# Side-chain requirements of an antibody Fv against a DUF6922 domain-containing protein

The surface covered by the antibody Fv comprised helices and loops of a DUF6922 domain-containing protein from Candidatus Roizmanbacteria, where aromatic and aliphatic side chains lay among charges of both signs.

Target sequence: MPNSLPLGFQKYFWDTDLKIINPKKNAVYVVERLLEWGDAKTIHWLENAYGRTYLKKIIIKTRRLSPKSANFYAHFYLINPKRILCLQKGFPQKQRTIWNRWVN

Starting Fv: VH: EVQLQQSGAELVKPGASVKLSCTASGFDHSIPLSHWVKQRPEQGLEWIGRIDIDEGVTKYDPKFQGKATITADTSSNAAYLQLSSLTSEDTAVYFCARYEGGEAYWGQGTLVTVSS VL: DIVLTQSPASLAVSLGQRATISCRASESVYYDSYYSLHWYQQKPGQPPKLLIYRASHLASGIPTRFSGSGSRTDFTLTINPVEADDVATYYCQQLLNGILAFGGGTKLEIK

Folding the sequences together gives this model.
């Protein structure tokens, strides 16, 4: 387990200072952010740092993946989409409410 | 439900100090980095500084060093802004804010009025 | 410290027309394939509301009639078509490494 994020990852955490992020303490935060905004190199780093079993667990339970990202990881990791919270109909109320107000 | 709730309006005399609060609820698995922003009447937004609520580490805009002190209480998920040696220039609305990726969360603002 | 200069200071636009608001940064805001420039809307008595992050990404729940563009130092917020609800002040902002800077604001009115 790395003690810090690679410096090249600052672009994925534009809303905070990379130096205050602890990959162990903030594991869920780091995984969710990098799964949504990262690329192939970032996913490789995640697998080495946390392992595929942990990543699949986060993908299933997370509230922070877009449908596009969640569908990608369902396919990529062979996860039944019905198990993924972000792909459920009616997920989540705040996201759904705002989106529905502007969709007709 | 994600909320930032700020303390109520303050009417204070020049030379005094005031301490404002901002309490967060509904955040999970986030970095608790709380910002303070000043807005004078009919003026723009000015960043004061920030605090990591868990670690207590601060950073300030140089303009506010000596004027502002930001503190936190990890157990209540609260940040505080103390303003010292108040003058009429400190009359403003003070906002707390947190950012999480493509989301921004702002408190309702606290009006501080410095009146002689 | 970065300085963000907005223009115009105020703008009056007819309903249904296009509004264009500019923000110029004193130095490039391009950082490793992204722009650290964001746009906010603020109505009187309310906190600012995020419209656009990273120059061109629409924030959650924001109508597609808002869009952002630009590069390096010159950025544009476009509202097309303008609706009555868009009467507000608009700010550009840099958020980088947890540090904020704001532009001076542009007031949008309906003529």
């Amino acid at each position: 387990m790395p003690n810090s994020l690679p410096l090249g990852f600052q672009k994925y955490f534009w809303d905070t200072d990379l130096k205050i992020i602890n990959p162990k303490k903030n594991a869920v935060y780091v995984v969710e952010r990098l799964l949504e905004w990262g690329d192939a190199k970032t996913i490789h780093w995640l697998e080495n740092a946390y392992g595929r079993t942990y990543l699949k667990k986060i993908i299933i339970k997370t509230r922070r993946l877009s449908p596009k990202s969640a569908n990608f990881y369902a396919h990529f990791y062979l996860i039944n989409p019905k198990r993924i919270l972000c792909l459920q109909k009616g997920f989540p109320q705040k996201q759904r409410t705002i989106w529905n107000r502007w969709v007709n | 439900e994600v909320q930032l709730q700020q303390s109520g309006a303050e009417l204070v005399k020049p030379g005094a100090s005031v301490k404002l609060s901002c309490t967060a609820s509904g955040f999970d698995h986030s970095i608790p980095l709380s910002h303070w922003v000043k807005q004078r009447p009919e003026q723009g937004l000015e960043w004061i500084g920030r605090i990591d609520i868990d670690e207590g580490v601060t950073k300030y805009d140089p303009k506010f060093q000596g004027k502002a002190t930001i503190t936190a209480d990890t157990s209540s998920n609260a940040a505080y802004l103390q303003l010292s040696s108040l003058t009429s220039e400190d009359t403003a609305v003070y906002f707390c804010a947190r950012y999480e990726g493509g989301e921004a969360y702002w408190g309702q603002g606290t009006l501080v009025t410095v009146s002689s | 410290d970065i300085v963000l200069t907005q223009s115009p200071a105020s703008l009056a636009v007819s309903l249904g027309q296009r509004a264009t608001i500019s923000c110029r940064a004193s130095e490039s805001v391009y950082y490793d394939s992204y722009y650290s420039l964001h746009w906010y809307q603020q109505k009187p008595g309310q906190p600012p509301k995020l419209l656009i992050y990273r120059a061109s990404h629409l924030a959650s729940g924001i109508p597609t009639r808002f869009s952002g563009s630009g590069s390096r130092t010159d950025f544009t917020l476009t509202i097309n078509p303008v609706e009555a609800d868009d009467v507000a002040t608009y700010y550009c902002q840099q958020l980088l490494n947890g540090i904020l800077a704001f532009g001076g604001g542009t007031k949008l009115e309906i003529k």

All structures and binding outcomes were computed rather than measured. Numbering is sequential along each chain; binder residues are marked heavy or light, and unmarked residues belong to the target. Each candidate was made from the best design so far, termed the parent sequence.

## 1. Heavy Y99 and light G98

With Y to H at heavy position 99 and G to H at light position 98, the candidate was probably a far weaker binder than the parent sequence. Heavy Y99 had grazed D15, and light G98 had grazed T16 and D17. The variant could not be placed reliably, leaving each edit's role unresolved.

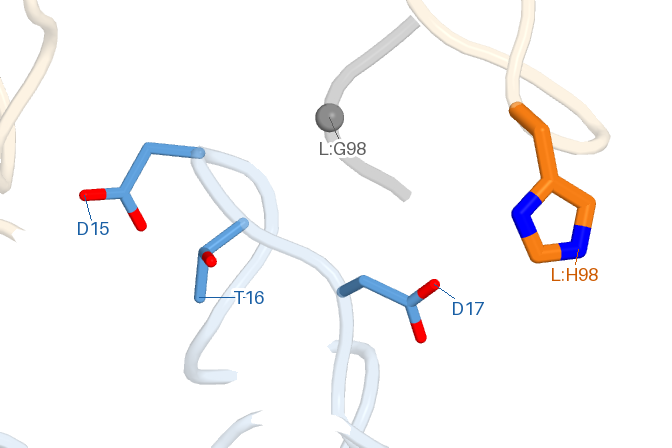
G to H at light position 98, overlaid on the earlier pose near D15, T16 and D17 (old side chain gray, new orange, target blue). In every panel, a dashed line is a polar contact in that particular model; the text follows the consensus of the predictions, so the two can differ.

## 2. Heavy I31 and R50

Carrying I to F at heavy position 31 and R to N at heavy position 50, the Fv was predicted to bind far worse. Heavy I31 had rested against I20, I21, N26 and Y29, while heavy R50 formed a salt bridge with D17. No dependable pose emerged; added bulk, lost charge pairing or both may have been responsible.

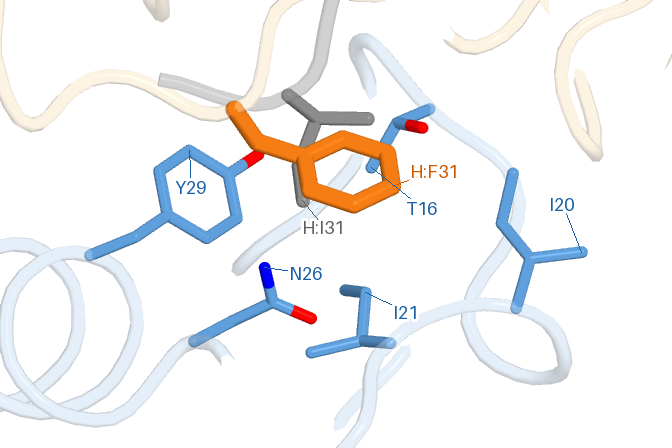
I to F at heavy position 31, with I20, I21, N26 and Y29.

## 3. Light G98

Computationally, G to R at light position 98 compared very unfavorably with the parent sequence. Although arginine might have paired with nearby D17, no convincing complex formed. Together with candidate 1, this suggested that CDR-L3 needed glycine's small size or backbone freedom here.

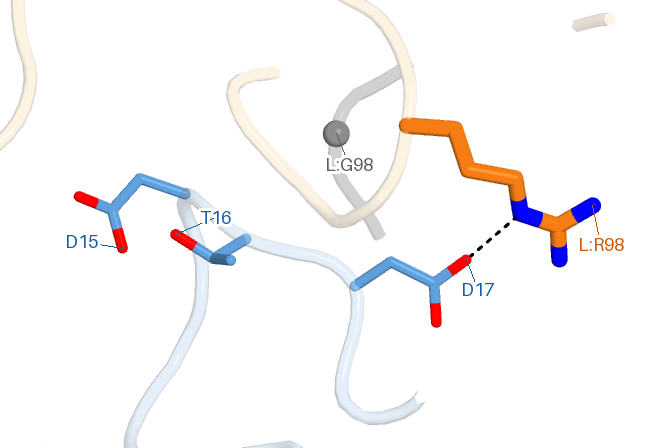
G to R at light position 98, with D15, T16 and D17.

## 4. Heavy Y99

With Y to R at heavy position 99, predicted binding was far weaker. The tyrosine had only brushed D15, yet its replacement left the pose uncertain. So slight a contact did not explain the loss; the ring may have supported the shape of CDR-H3.

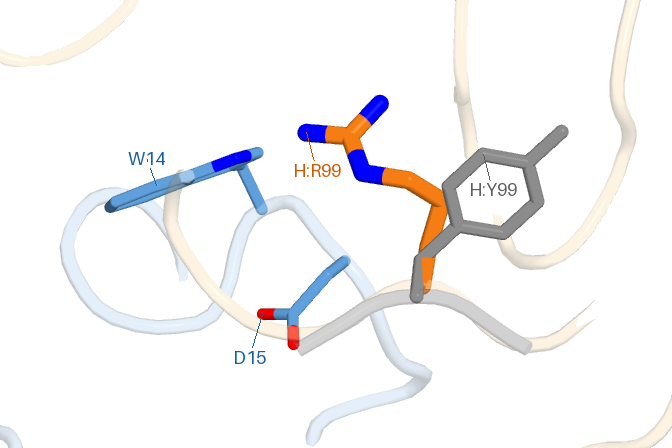
Y to R at heavy position 99, overlaid on the earlier pose near W14 and D15.

## 5. Heavy I31 and light Y53

Modeled together, I to L at heavy position 31 and Y to W at light position 53 appeared to impair binding. The leucine kept Y29 but lost I20, I21 and N26, suggesting that side-chain branching mattered. Light W53 retained W14 and W37 and also reached I98, but its own effect was not isolated.

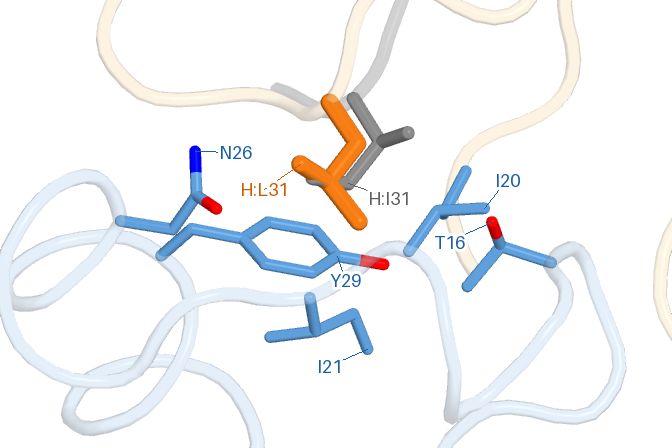
I to L at heavy position 31, with I20, I21, N26 and Y29.

## 6. Heavy D54 and E100

The candidate with D to N at heavy position 54 and E to D at heavy position 100 was probably a stronger binder than the parent sequence. Heavy E100 had paired with R64; the shorter aspartate bridged both R33 and R64 and made a backbone hydrogen bond to D15, despite their like charges. Heavy N54 gave up the salt bridge to K25 and merely skimmed N26.

The pose shifted: heavy I31 left N26 and Y29, which were taken up by heavy S30 and P32 respectively, and heavy D52 met I20. Better charge pairing plausibly contributed, although neither edit was tested alone. Both were carried forward.

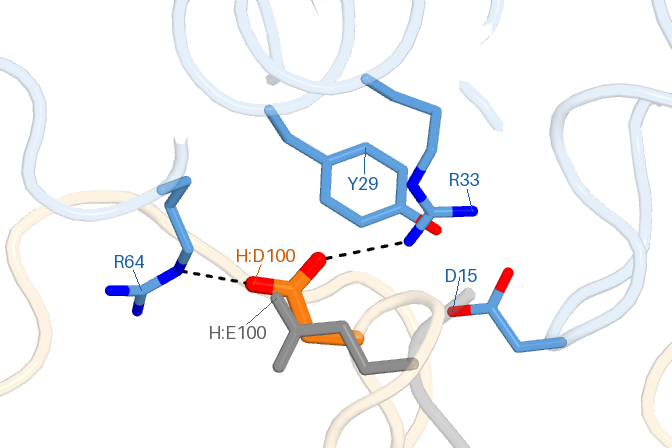
E to D at heavy position 100, with D15, R33 and R64.

## 7. Heavy G101

Carrying G to A at heavy position 101, the Fv was predicted to bind better than the parent sequence. Glycine had offered backbone hydrogen bonds to W14 and D15. Alanine kept the latter and nestled against W14, R33 and W37, while light H57 reached I98. The methyl group probably filled a small hollow, and the edit was retained.

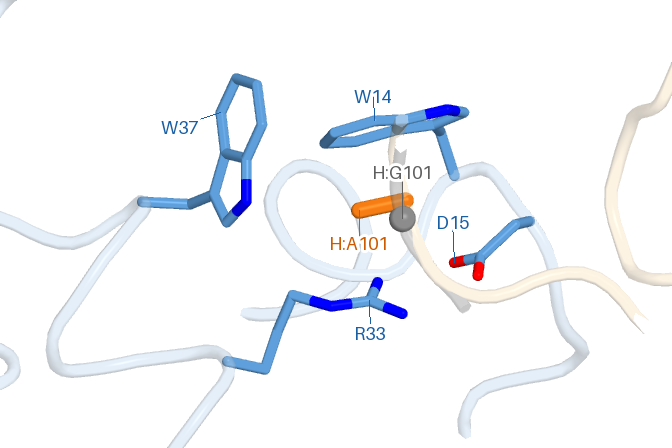
G to A at heavy position 101, with W14, D15, R33 and W37.

## 8. Heavy D100 and light L95

In the computation, D to T at heavy position 100 with L to V at light position 95 fared far worse than the parent sequence. No reliable pose was found. Neutral threonine could not reproduce the salt bridges to R33 and R64, and valine may have fallen short of D15, which the leucine had touched.

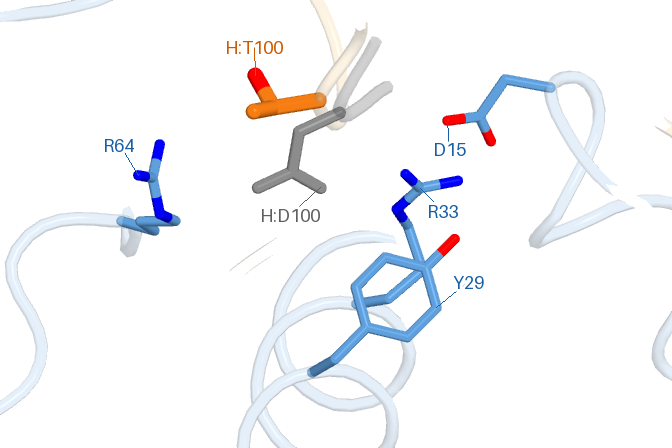
D to T at heavy position 100, with D15, R33 and R64.

## 9. Light Y34

With Y to K at light position 34, modeled binding was weaker. The ring had lain against K11 and W14, whereas lysine found no lasting partner, although light H57 gained W37. Lost aromatic packing, perhaps with repulsion from K11, was the likely cause.

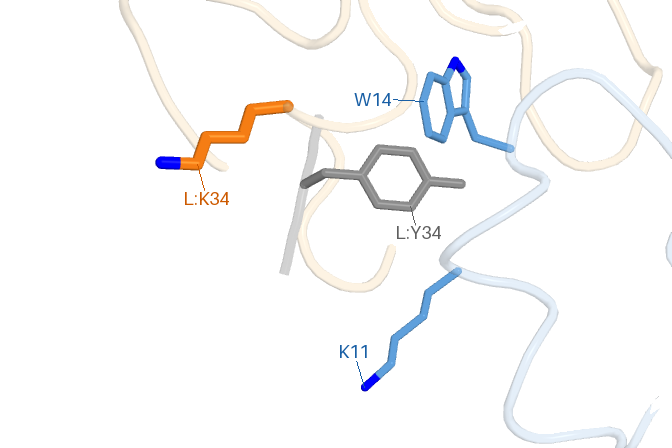
Y to K at light position 34, with K11 and W14.

## 10. Light N97

When modeled, N to Q at light position 97 appeared to leave binding about the same. Asparagine had lightly touched Q10, T16 and D17, and glutamine still grazed T16 and D17. This peripheral site seemed to accept either amide, and the parent sequence was kept.

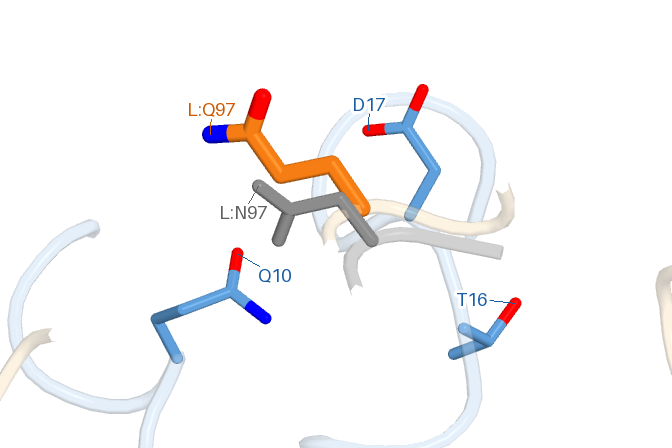
N to Q at light position 97, with Q10, T16 and D17.

## 11. Light Y53 and R54

The variant with Y to L at light position 53 and R to L at light position 54 was probably much the weaker binder. Light L54 still lay against W14, but light L53 scarcely reached W14 and W37, which the tyrosine had covered. New contacts from light Y31 to Q10, and light N97 to Q10 and W14, apparently did not compensate.

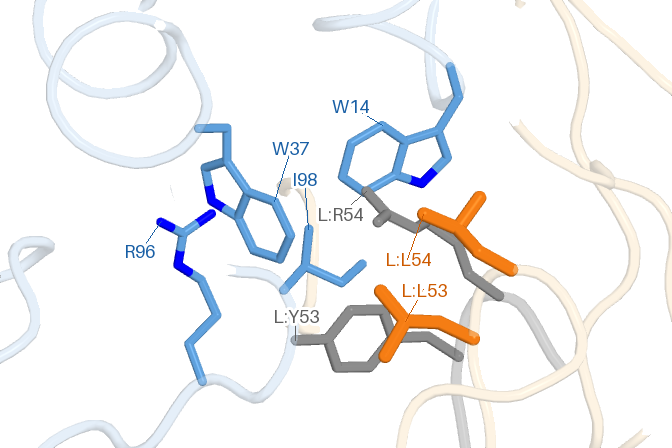
Y to L and R to L at light positions 53 and 54, with W14 and W37.

## 12. Heavy Y105 and light R54

Carrying Y to F at heavy position 105 and R to S at light position 54, the Fv was expected to bind far worse. Phenylalanine lost a marginal contact with R64, and serine lost the arginine's packing against W14, probably for lack of reach. The pose shifted, returning heavy I31 to N26 and Y29 but drawing heavy H29 off Y29 and R64.

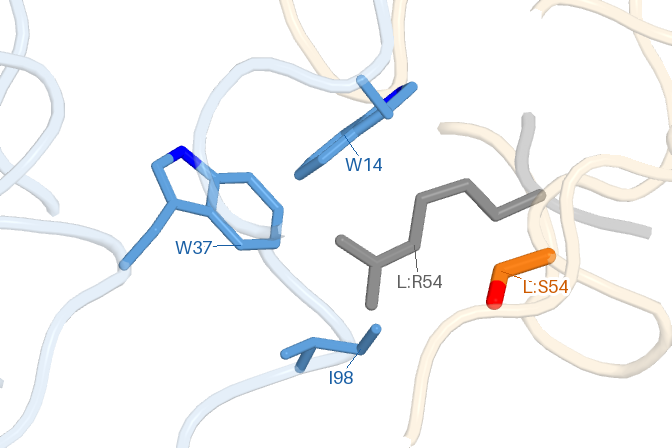
R to S at light position 54, with W14, W37 and I98.

## 13. Heavy H29 and A101

Computationally, H to T at heavy position 29 with A to G at heavy position 101 compared unfavorably with the parent sequence. The histidine had contacted V28, Y29 and R64 and hydrogen-bonded to E32; threonine held none of these. Glycine made backbone bonds to W14 and D15 but lacked alanine's packing, so both edits plausibly contributed.

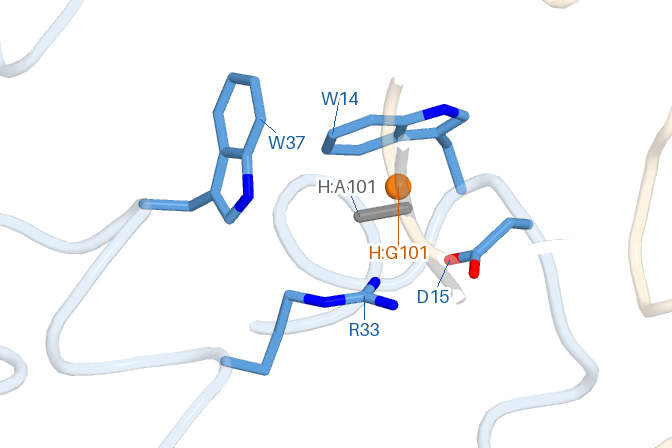
A to G at heavy position 101, with W14, D15, R33 and W37.

## 14. Heavy E55 and A101

With E to N at heavy position 55 and A to G at heavy position 101, predicted binding was weaker. The salt bridge from heavy E55 to K25 disappeared, and glycine kept only the backbone bond to D15. Given candidate 7, the missing methyl group may have sufficed to explain the decline.

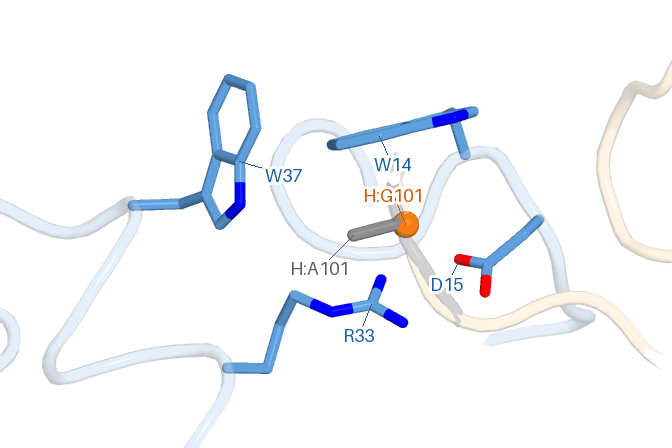
A to G at heavy position 101, beside W14, D15, R33 and W37.

## 15. Heavy A101 and light S60

In the model, A to L at heavy position 101 with S to V at light position 60 appeared to impair binding severely. Leucine touched R33 and W37 but lost W14 and the backbone bond to D15, as though too large for the hollow. Light H38 gained W14, while light position 60 exchanged glancing contacts with Q93 and Q95 for T97.

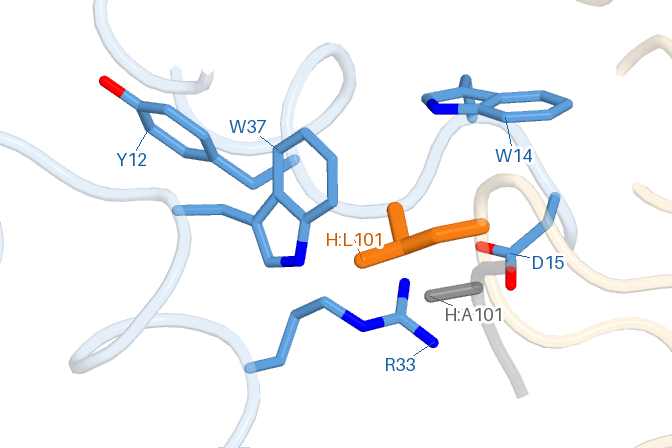
A to L at heavy position 101, with W14, D15, R33 and W37.

## 16. Heavy D52 and light D32

Versus the parent sequence, the candidate with D to M at heavy position 52 and D to H at light position 32 was probably the stronger binder. Methionine extended the contact with I20 to I21, a nonpolar patch likely to suit it better than a carboxylate. Light position 32 moved from K11 to Q10.

Heavy P32 and L33 left I20, which heavy E55 joined as it lost its K25 salt bridge. Heavy N54 hydrogen-bonded to the K25 backbone, and heavy D28 met R63. Both edits were kept, their separate contributions unknown.

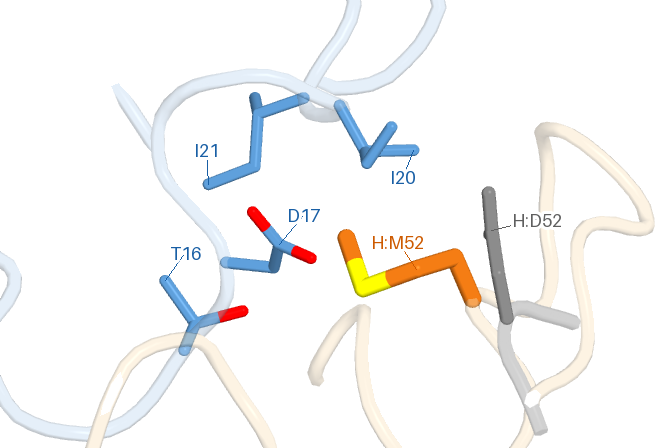
D to M at heavy position 52, with I20 and I21.

## 17. Light Y53

Carrying Y to R at light position 53, the Fv was predicted to bind far worse. This framework tyrosine had covered W14 and W37, and with arginine no trustworthy pose remained. A flexible, charged side chain was presumably a poor substitute for the ring.

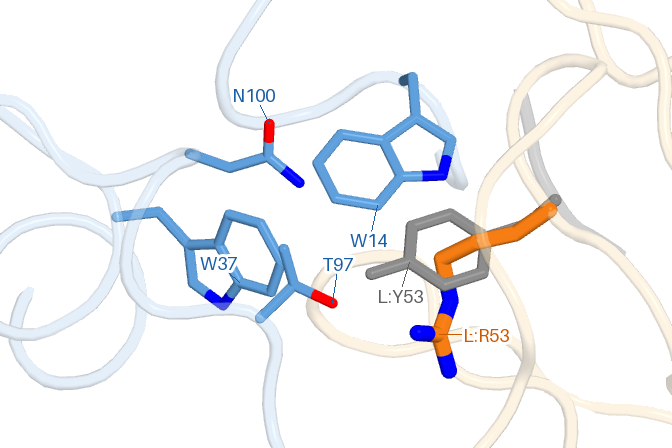
Y to R at light position 53, overlaid on the earlier pose near W14 and W37.

## 18. Heavy D100

Computed binding with D to Y at heavy position 100 was far less favorable than for the parent sequence. Tyrosine kept the backbone bond to D15 and leaned against Y29 and R64, but forfeited the salt bridges. The pose shifted, separating heavy R50 from D17, heavy M52 from I21 and heavy N54 from K25. Packing apparently could not replace charge here.

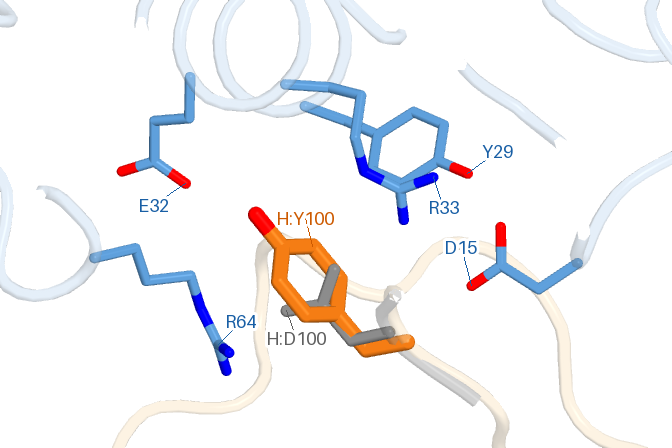
D to Y at heavy position 100, with D15, Y29, R33 and R64.

## The resulting design and the target's preferences

Candidate 16 was the best overall and was predicted to bind far better than the starting Fv. It carried heavy M52, N54, D100 and A101, with light H32.

Final Fv: VH: EVQLQQSGAELVKPGASVKLSCTASGFDHSIPLSHWVKQRPEQGLEWIGRIMINEGVTKYDPKFQGKATITADTSSNAAYLQLSSLTSEDTAVYFCARYDAGEAYWGQGTLVTVSS VL: DIVLTQSPASLAVSLGQRATISCRASESVYYHSYYSLHWYQQKPGQPPKLLIYRASHLASGIPTRFSGSGSRTDFTLTINPVEADDVATYYCQQLLNGILAFGGGTKLEIK

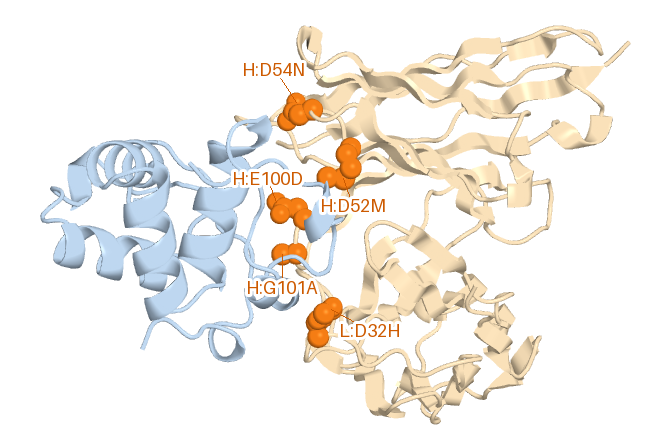
The final complex, with the target pale blue, the binder pale orange and side chains differing from the start as orange spheres.

The predictions favored a closely fitted CDR-H3: a short acid at heavy position 100 for R33 and R64, and alanine at heavy position 101 against W14 and W37. Around those tryptophans they favored tyrosines at light positions 34 and 53 and, less certainly, a long side chain at light position 54. Paired edits lent tentative support to nonpolar heavy M52 over I20 and I21, heavy H29 beside Y29 and E32, and basic heavy R50 opposite D17.

They argued against neutralizing heavy D100, shrinking or greatly enlarging heavy A101, and stripping rings from around the tryptophans. Arginine in place of heavy Y99 or light G98 was also disfavored, despite the acidic target loop nearby.